Biochemist: The target is a bacterial DUF3788 domain-containing protein: MAEIMALSYFDDEGKKPSDNDLAEALGKTKPFWDEIIKHIAGHNEPITEEWHFGGKNWGWTMRVVRKKRRILYLTPCDGCYTTGIILGGRAMEVVRQTDFPPEIVEIINSSKKYAEGTAIRLEIRTKENLEATKKLADIKIAN

The starting antibody Fv, numbered sequentially along each chain, is: VH: QVQLQQSGPELVRPGVSVKISCKGSGYTSTRFYYHWVKQSHAESLEWIGVISLKDGKTNYNQKFKDKATMTVDISSSTAYLELARLTSEDSAIYYCARSHSQTNTMKYWGQGTLVTVSS VL: DIVMTQTPKFLLVSAGDKVTITCKASQSINDQLTWYQQKPGQSPKLLIYYAKYQHAGVPDRFTGSGYGTDFTFTISTVQAEDLAVYFCQQSSSYPYTFGGGTKVEIK

Backbone model:
Amino acid sequence: MAEIMALSYFDDEGKKPSDNDLAEALGKTKPFWDEIIKHIAGHNEPITEEWHFGGKNWGWTMRVVRKKRRILYLTPCDGCYTTGIILGGRAMEVVRQTDFPPEIVEIINSSKKYAEGTAIRLEIRTKENLEATKKLADIKIAN
Amino acid sequence: QVQLQQSGPELVRPGVSVKISCKGSGYTSTRFYYHWVKQSHAESLEWIGVISLKDGKTNYNQKFKDKATMTVDISSSTAYLELARLTSEDSAIYYCARSHSQTNTMKYWGQGTLVTVSS
Amino acid sequence: DIVMTQTPKFLLVSAGDKVTITCKASQSINDQLTWYQQKPGQSPKLLIYYAKYQHAGVPDRFTGSGYGTDFTFTISTVQAEDLAVYFCQQSSSYPYTFGGGTKVEIK
């Protein structure tokens, strides 16, 4: 659980963050957050934004749900956000055959494996981070 | 949109106290910290201390320990700075600033409160 | 207390010039260094945090670098609106401390 969860910027159980709250917290990375959601939505296939309060210690996270399947876990942070993704064995085989920047490969290789899959967590600050997340999301959707 | 609104300017006599307020707008989080900063001159910024919005715990710059008292009203997201036994050396602009515990970076600043201690 | 030694104290430059400001900490602060801009009559505004990350809305001409004790802030092509005092500040240990400021004036 802790491997995919990150400490959220937002910790008020009574107040789910608004889009304006997200923009203030994420700063320059807000467009990347919007872009990954749009990327997963695809042609005429809407996603559900499932906000979850993970307790006082973890705060609010958002799950990107497509066809009743949780694709990504997005955690807003101070000046960035993190993306959590859980990949099964088939998806991980495809990941190992896919080109990623060296620093992303290192994160993937050090990610913890559980019975339900490999839990990968990426901090999103740059366009390259976003593009890696798109690849991982596409692999999960396809497998 | 985040805004820190400070109380207005103070003109006071030596020896009295003044209490400055700083009200934050937008989302409220127990992970927010309010800082106070003194500006005596254009090239002189001094950190007075920080107070947690979670529990009101403080860390003071020892230089200001006997001069300044920081408090918060958690329910209204308002921070306070009280300055005691004012002298002419306390004349300055006082800023509040807000950070989030994840970076401890003072990203948002109030407009400042001018305190003038008449001689 | 960590002493932040900021140089130079004054810069008089022409529009389009490169501005370089340095800040030296009396002990290691890792990457916990922030740069602020304060225009006349305004409160400080965050430009760079953690030595190198631009705050939202900060133009690309403002950059920072460094680690440990030696830090550099750069304006690649200064513009007239960049007339301000610039401050570094460490957040590695309490009390937080500021550099003495650099006043940038445009000819």

Structural biologist: All the structures and outcomes here come from computation, not from experiment.

Biochemist: What does VH Tyr27→Val/Thr30→Asn/Phe32→Ile do in CDR-H1?

Structural biologist: Tyr27 lies against target Phe10, Asp12, Lys15, Pro17 and Asp21, hydrogen bonding to the Asp12 and Lys15 backbone. Thr30 bonds to target Asp11, and Phe32 rests on target Tyr9. This candidate ranks far worse than the start. It has no reliable placement, so no single mutation can be blamed.

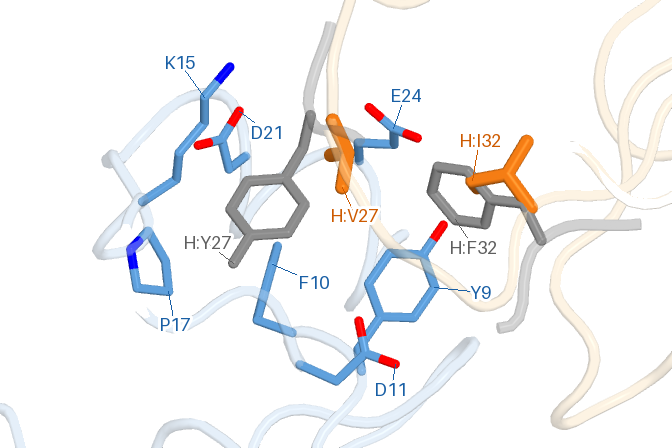
VH Tyr27→Val/Phe32→Ile near target Tyr9, Phe10 and Pro17, with old side chains gray, new ones orange and target residues blue. Throughout, dashed lines are the polar contacts of just the one model drawn; the discussion ignores those that don't recur across predictions.

Biochemist: And VH Thr30→Tyr/His100→Asn with VL His55→Tyr?

Structural biologist: Thr30 bonds to target Asp11, while His100, in CDR-H3, touches target Tyr9 and Asp78 and bonds to the Tyr9 backbone. VL His55 grazes target Lys28. Computed binding goes down sharply, and the modelled complex is too uncertain to show why.

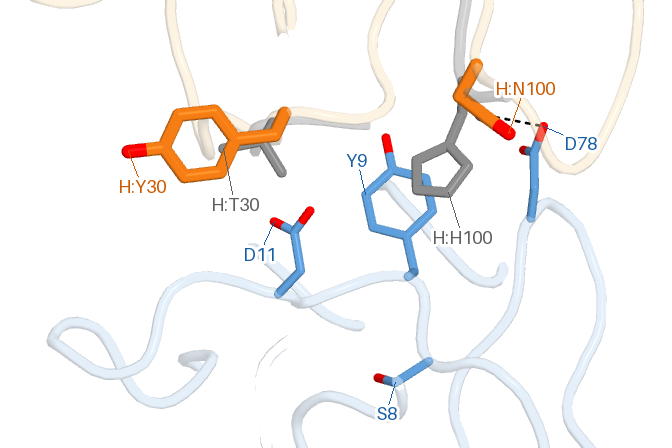
VH Thr30→Tyr/His100→Asn beside target Tyr9, Asp11 and Asp78.

Biochemist: What about VL Gln32→Arg?

Structural biologist: This CDR-L1 glutamine has no consistent target contact. The mutation is predicted to improve binding, making this candidate the incumbent, the design that subsequent mutations build on. Arginine finds no steady partner either, so contacts don't explain the gain.

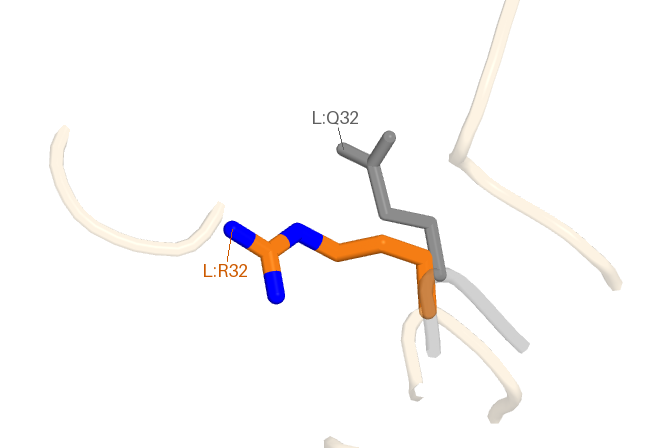
VL Gln32→Arg, with no target residue close enough to draw.

Biochemist: How does VH Arg31→Leu with VL Tyr53→Trp fare?

Structural biologist: Arg31 forms a salt bridge with target Asp11 and bonds to the target backbone at Ser8 and Lys56. Tyr53, in CDR-L2, leans on target Arg125. The predicted loss is large, with no dependable pose. Leucine cannot make arginine's polar contacts, a plausible cause, though the tryptophan may contribute.

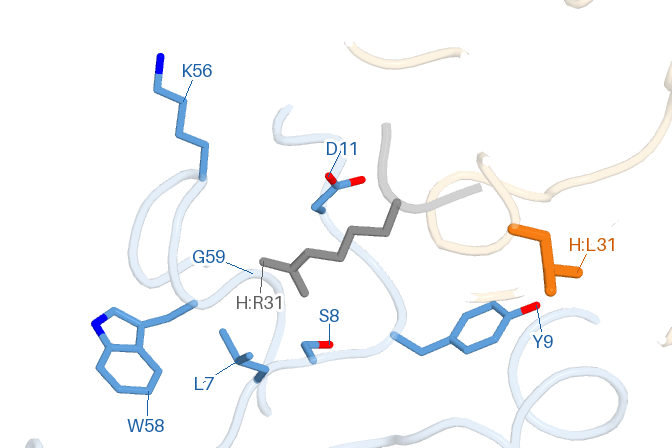
VH Arg31→Leu, laid onto the earlier design's pose, near target Ser8, Asp11 and Lys56.

Biochemist: And VH Ser29→Thr/Tyr108→Arg?

Structural biologist: Ser29 hydrogen bonds to target Asp11, and Tyr108, in CDR-H3, only brushes target Glu24 in the incumbent. The candidate ranks better, and both mutations are kept. Thr29 retains the bond, while Arg108 makes a salt bridge with Glu24. That charge pair is the likelier reason, although neither mutation is tested alone.

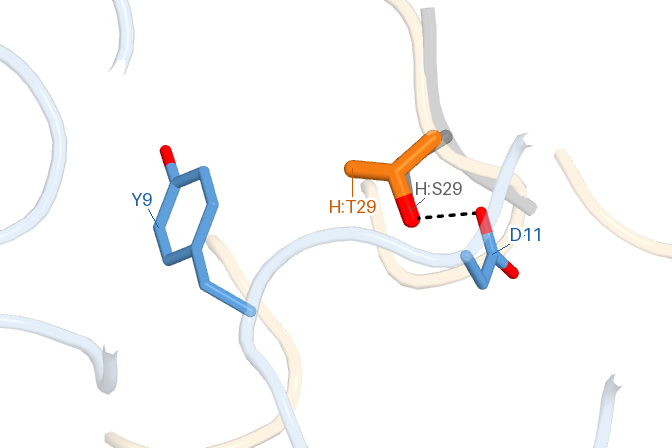
VH Ser29→Thr beside target Tyr9 and Asp11.

Biochemist: What happens with VH Thr30→Val/Phe32→Leu/Arg98→Gly?

Structural biologist: Thr30 holds target Asp11 through both backbone and side chain, Phe32 meets target Tyr9, and Arg98, in CDR-H3, skims target Glu24. The candidate is predicted to bind far worse. Val30, lacking a hydroxyl, keeps only the backbone bond, Leu32 and Gly98 make no steady contact, and VH Arg31 loses its bond to the target Asn57 backbone. Any of these could matter.

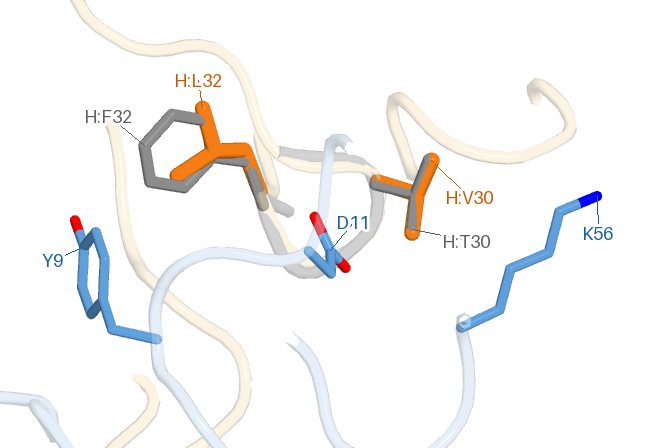
VH Thr30→Val/Phe32→Leu near target Tyr9, Asp11 and Lys56.

Biochemist: And VH Thr29→Gly?

Structural biologist: Thr29 hydrogen bonds to target Asp11. Computed binding is about unchanged, so the incumbent stays. That bond disappears, as does VH Tyr27's contact with target Pro17, but VH Thr28 gains a bond to target Asp12, which may compensate.

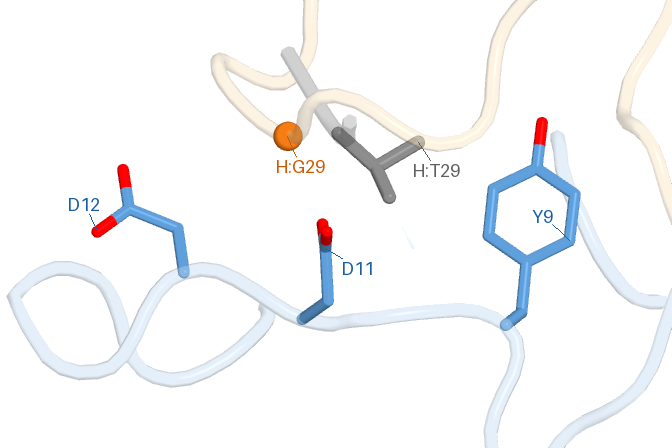
VH Thr29→Gly near target Tyr9, Asp11 and Asp12.

Biochemist: What about VH Tyr27→Asp/Arg31→Tyr?

Structural biologist: Tyr27 covers the target patch around Phe10 and Pro17. Arg31 pairs with target Asp11, touches Leu7 and bonds to the backbone of Ser8, Lys56 and Asn57. The candidate ranks far worse and cannot be placed with confidence. Replacing two such well-connected residues probably removes too much.

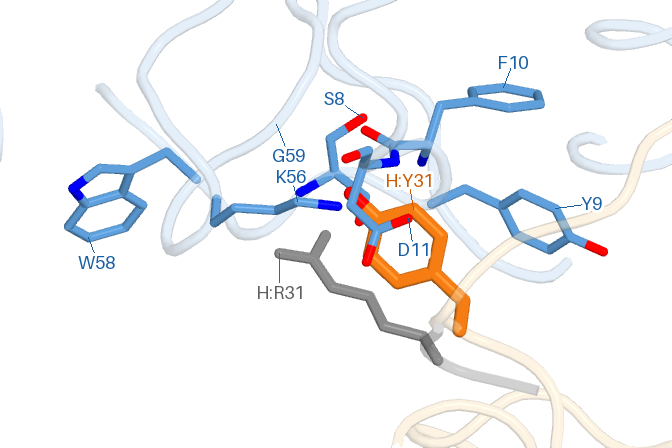
VH Arg31→Tyr, laid onto the earlier design's pose, near target Ser8, Asp11 and Lys56.

Biochemist: And VH His100→Arg/Thr103→Ile, in CDR-H3?

Structural biologist: Both original residues sit against target Asp78. Thr103 hydrogen bonds to it, and His100 to the target Tyr9 backbone. The pair is predicted to impair binding severely. No trustworthy pose emerges, but isoleucine's lack of a hydroxyl and arginine's length are possible causes.

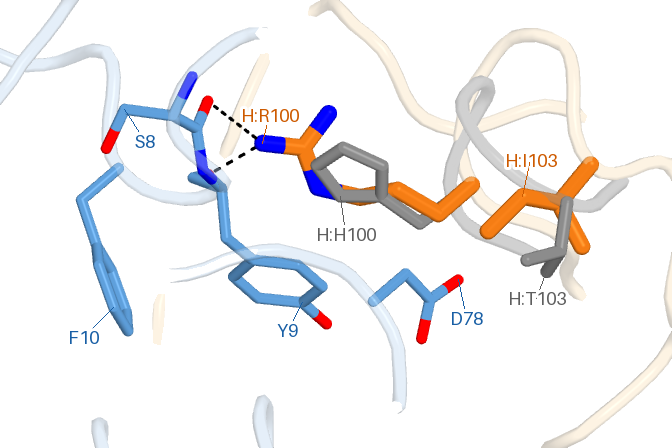
VH His100→Arg/Thr103→Ile beside target Tyr9 and Asp78.

Biochemist: How about VH Thr28→Ile/Lys107→Arg with VL Tyr53→Leu?

Structural biologist: Thr28 grazes target Asp12, Lys107 in CDR-H3 forms a salt bridge with target Asp78, and VL Tyr53 rests on target Arg125. Computed binding goes up, and this becomes the incumbent. Ile28 still grazes Asp12, Arg107 keeps the bridge, and Leu53 hardly reaches Arg125. VH Gln102 gains packing against Asp78, while VL Asp60 loses a salt bridge to target Lys28. These mixed changes don't clearly explain the gain.

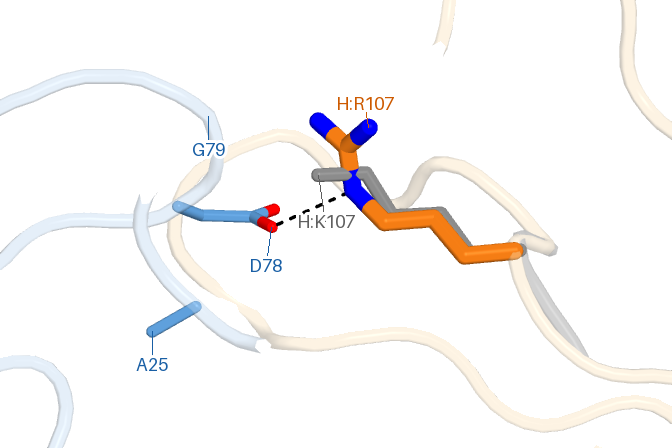
VH Lys107→Arg near target Ala25, Asp78 and Gly79.

Biochemist: And VH Thr103→Leu alone?

Structural biologist: Thr103 nestles against target Asp78, bonding through both backbone and hydroxyl. The result is a large predicted loss. Leucine keeps the packing and backbone bond, and VH Arg107 even gains bonds to the target backbone at Glu24 and Ala25. The hydroxyl's bond to the acid therefore seems important, which fits the earlier isoleucine candidate.

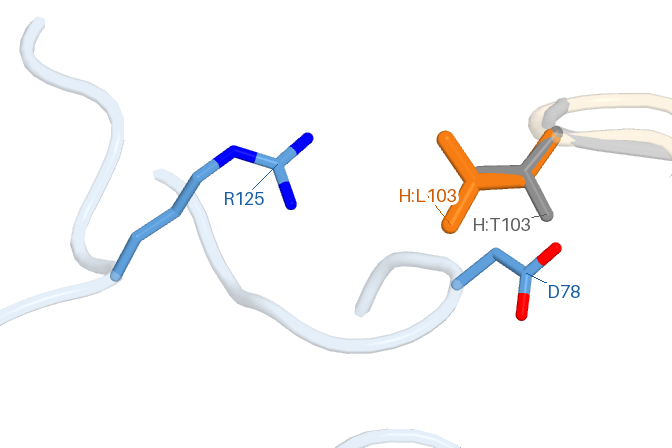
VH Thr103→Leu beside target Asp78 and Arg125.

Biochemist: What does VH Tyr27→Phe/Asn104→Leu do?

Structural biologist: Besides its packing, Tyr27 bonds to the target backbone at Asp12 and Lys15. Asn104, in CDR-H3, lightly touches target Asp78. The candidate is predicted to bind far worse. Phe27 loses those bonds, retaining only contact with target Phe10 and Asp21, and VH Thr30 loses its backbone bond to target Asp11. Leu104 stays peripheral, so the missing tyrosine hydroxyl is the likelier cause, though it isn't isolated.

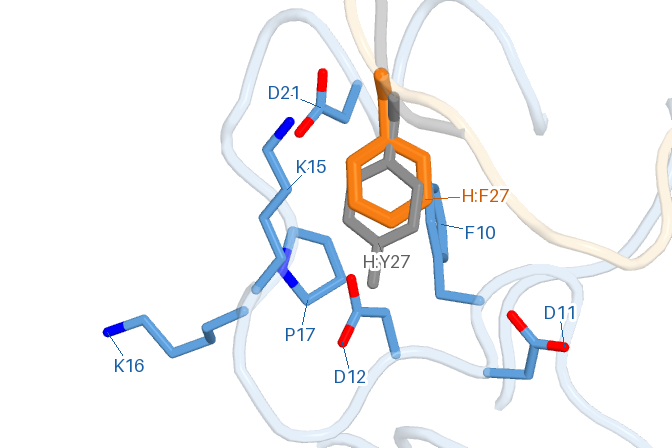
VH Tyr27→Phe among target Phe10, Asp12, Lys15 and Asp21.

Biochemist: And reverting with VH Arg107→Lys?

Structural biologist: Arg107 pairs with target Asp78. The candidate ranks about the same, and the incumbent keeps arginine. Lysine makes the same salt bridge, suggesting that either positive side chain serves.

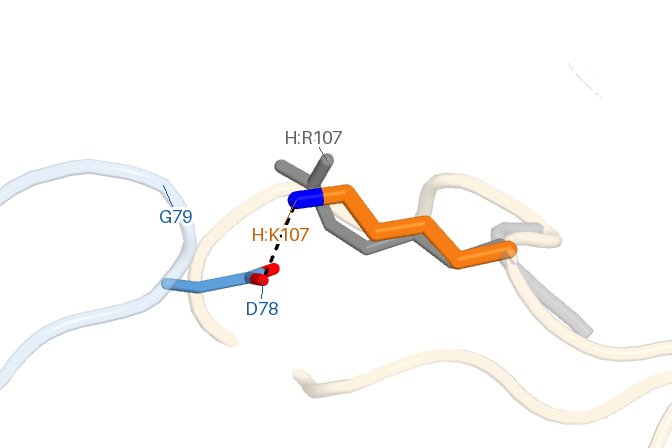
VH Arg107→Lys beside target Asp78 and Gly79.

Biochemist: What about VH Thr29→Asn/Arg107→Asp?

Structural biologist: Thr29 bonds to target Asp11, and Arg107 bridges to target Asp78. Computed binding goes down steeply, leaving the pose uncertain. Repulsion between Asp107 and the target's acid is a reasonable inference, but Asn29 may also cost something.

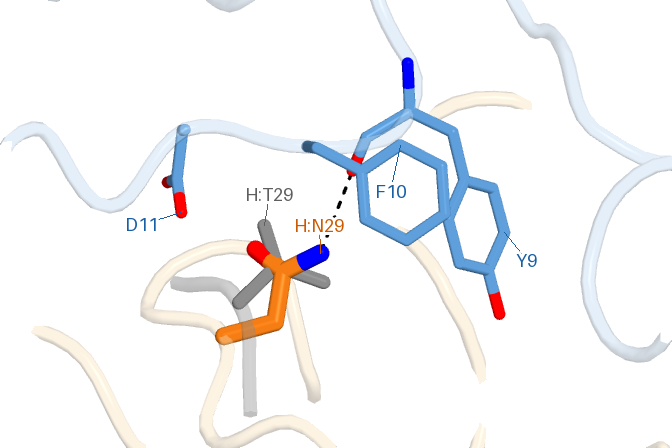
VH Thr29→Asn near target Tyr9, Phe10 and Asp11.

Biochemist: And VH Tyr27→Asp/Thr30→Asn?

Structural biologist: Tyr27 spans the target patch around Phe10, Lys15 and Asp21, and Thr30 grips target Asp11. The candidate ranks worse. Asp27 makes only a bond from its backbone to Lys15, and Asn30 touches Asp11 and keeps the backbone bond but not the side-chain one. VH Ile28 now settles against target Phe10 and Asp21, and VH Thr29 against target Tyr9, perhaps cushioning the loss.

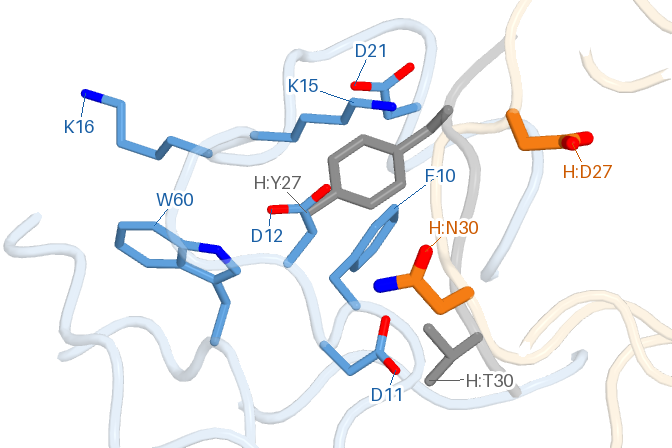
VH Tyr27→Asp/Thr30→Asn near target Phe10, Asp11, Lys15 and Asp21.

Biochemist: Which design comes out best overall?

Structural biologist: The one carrying VH Thr28→Ile/Ser29→Thr/Lys107→Arg/Tyr108→Arg and VL Gln32→Arg/Tyr53→Leu. It ranks far better than the start, with a confidently modelled interface: VH: QVQLQQSGPELVRPGVSVKISCKGSGYITTRFYYHWVKQSHAESLEWIGVISLKDGKTNYNQKFKDKATMTVDISSSTAYLELARLTSEDSAIYYCARSHSQTNTMRRWGQGTLVTVSS VL: DIVMTQTPKFLLVSAGDKVTITCKASQSINDRLTWYQQKPGQSPKLLIYYAKLQHAGVPDRFTGSGYGTDFTFTISTVQAEDLAVYFCQQSSSYPYTFGGGTKVEIK

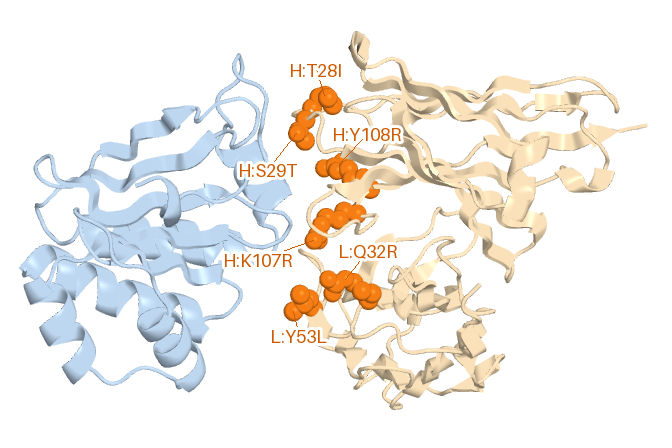
The final complex, with the target pale blue, the binder pale orange and side chains that differ from the start as orange spheres.

Biochemist: So what does this target want from a binder?

Structural biologist: The predictions favor hydrogen bond donors and positive charges facing its acidic residues and loop backbone. In CDR-H1, that means VH Tyr27 with both ring and hydroxyl, VH Thr30 and Arg31 at target Asp11, and VH Phe32 on target Tyr9, although the evidence comes from combined mutations. In CDR-H3, they favor the VH Thr103 hydroxyl and lysine or arginine at VH 107 for target Asp78, and probably VH Arg108 for target Glu24. VH His100 and Gln102 bond to the target backbone, while VL Gln54 and Ala56 meet target Lys28 and Gly27.

VH 28, VH 29 and VL 53 appear to allow some variation. The predictions argue against trading the key hydroxyls or VH Arg31 for purely hydrophobic side chains, shrinking VH Tyr27, or placing an acid opposite target Asp78.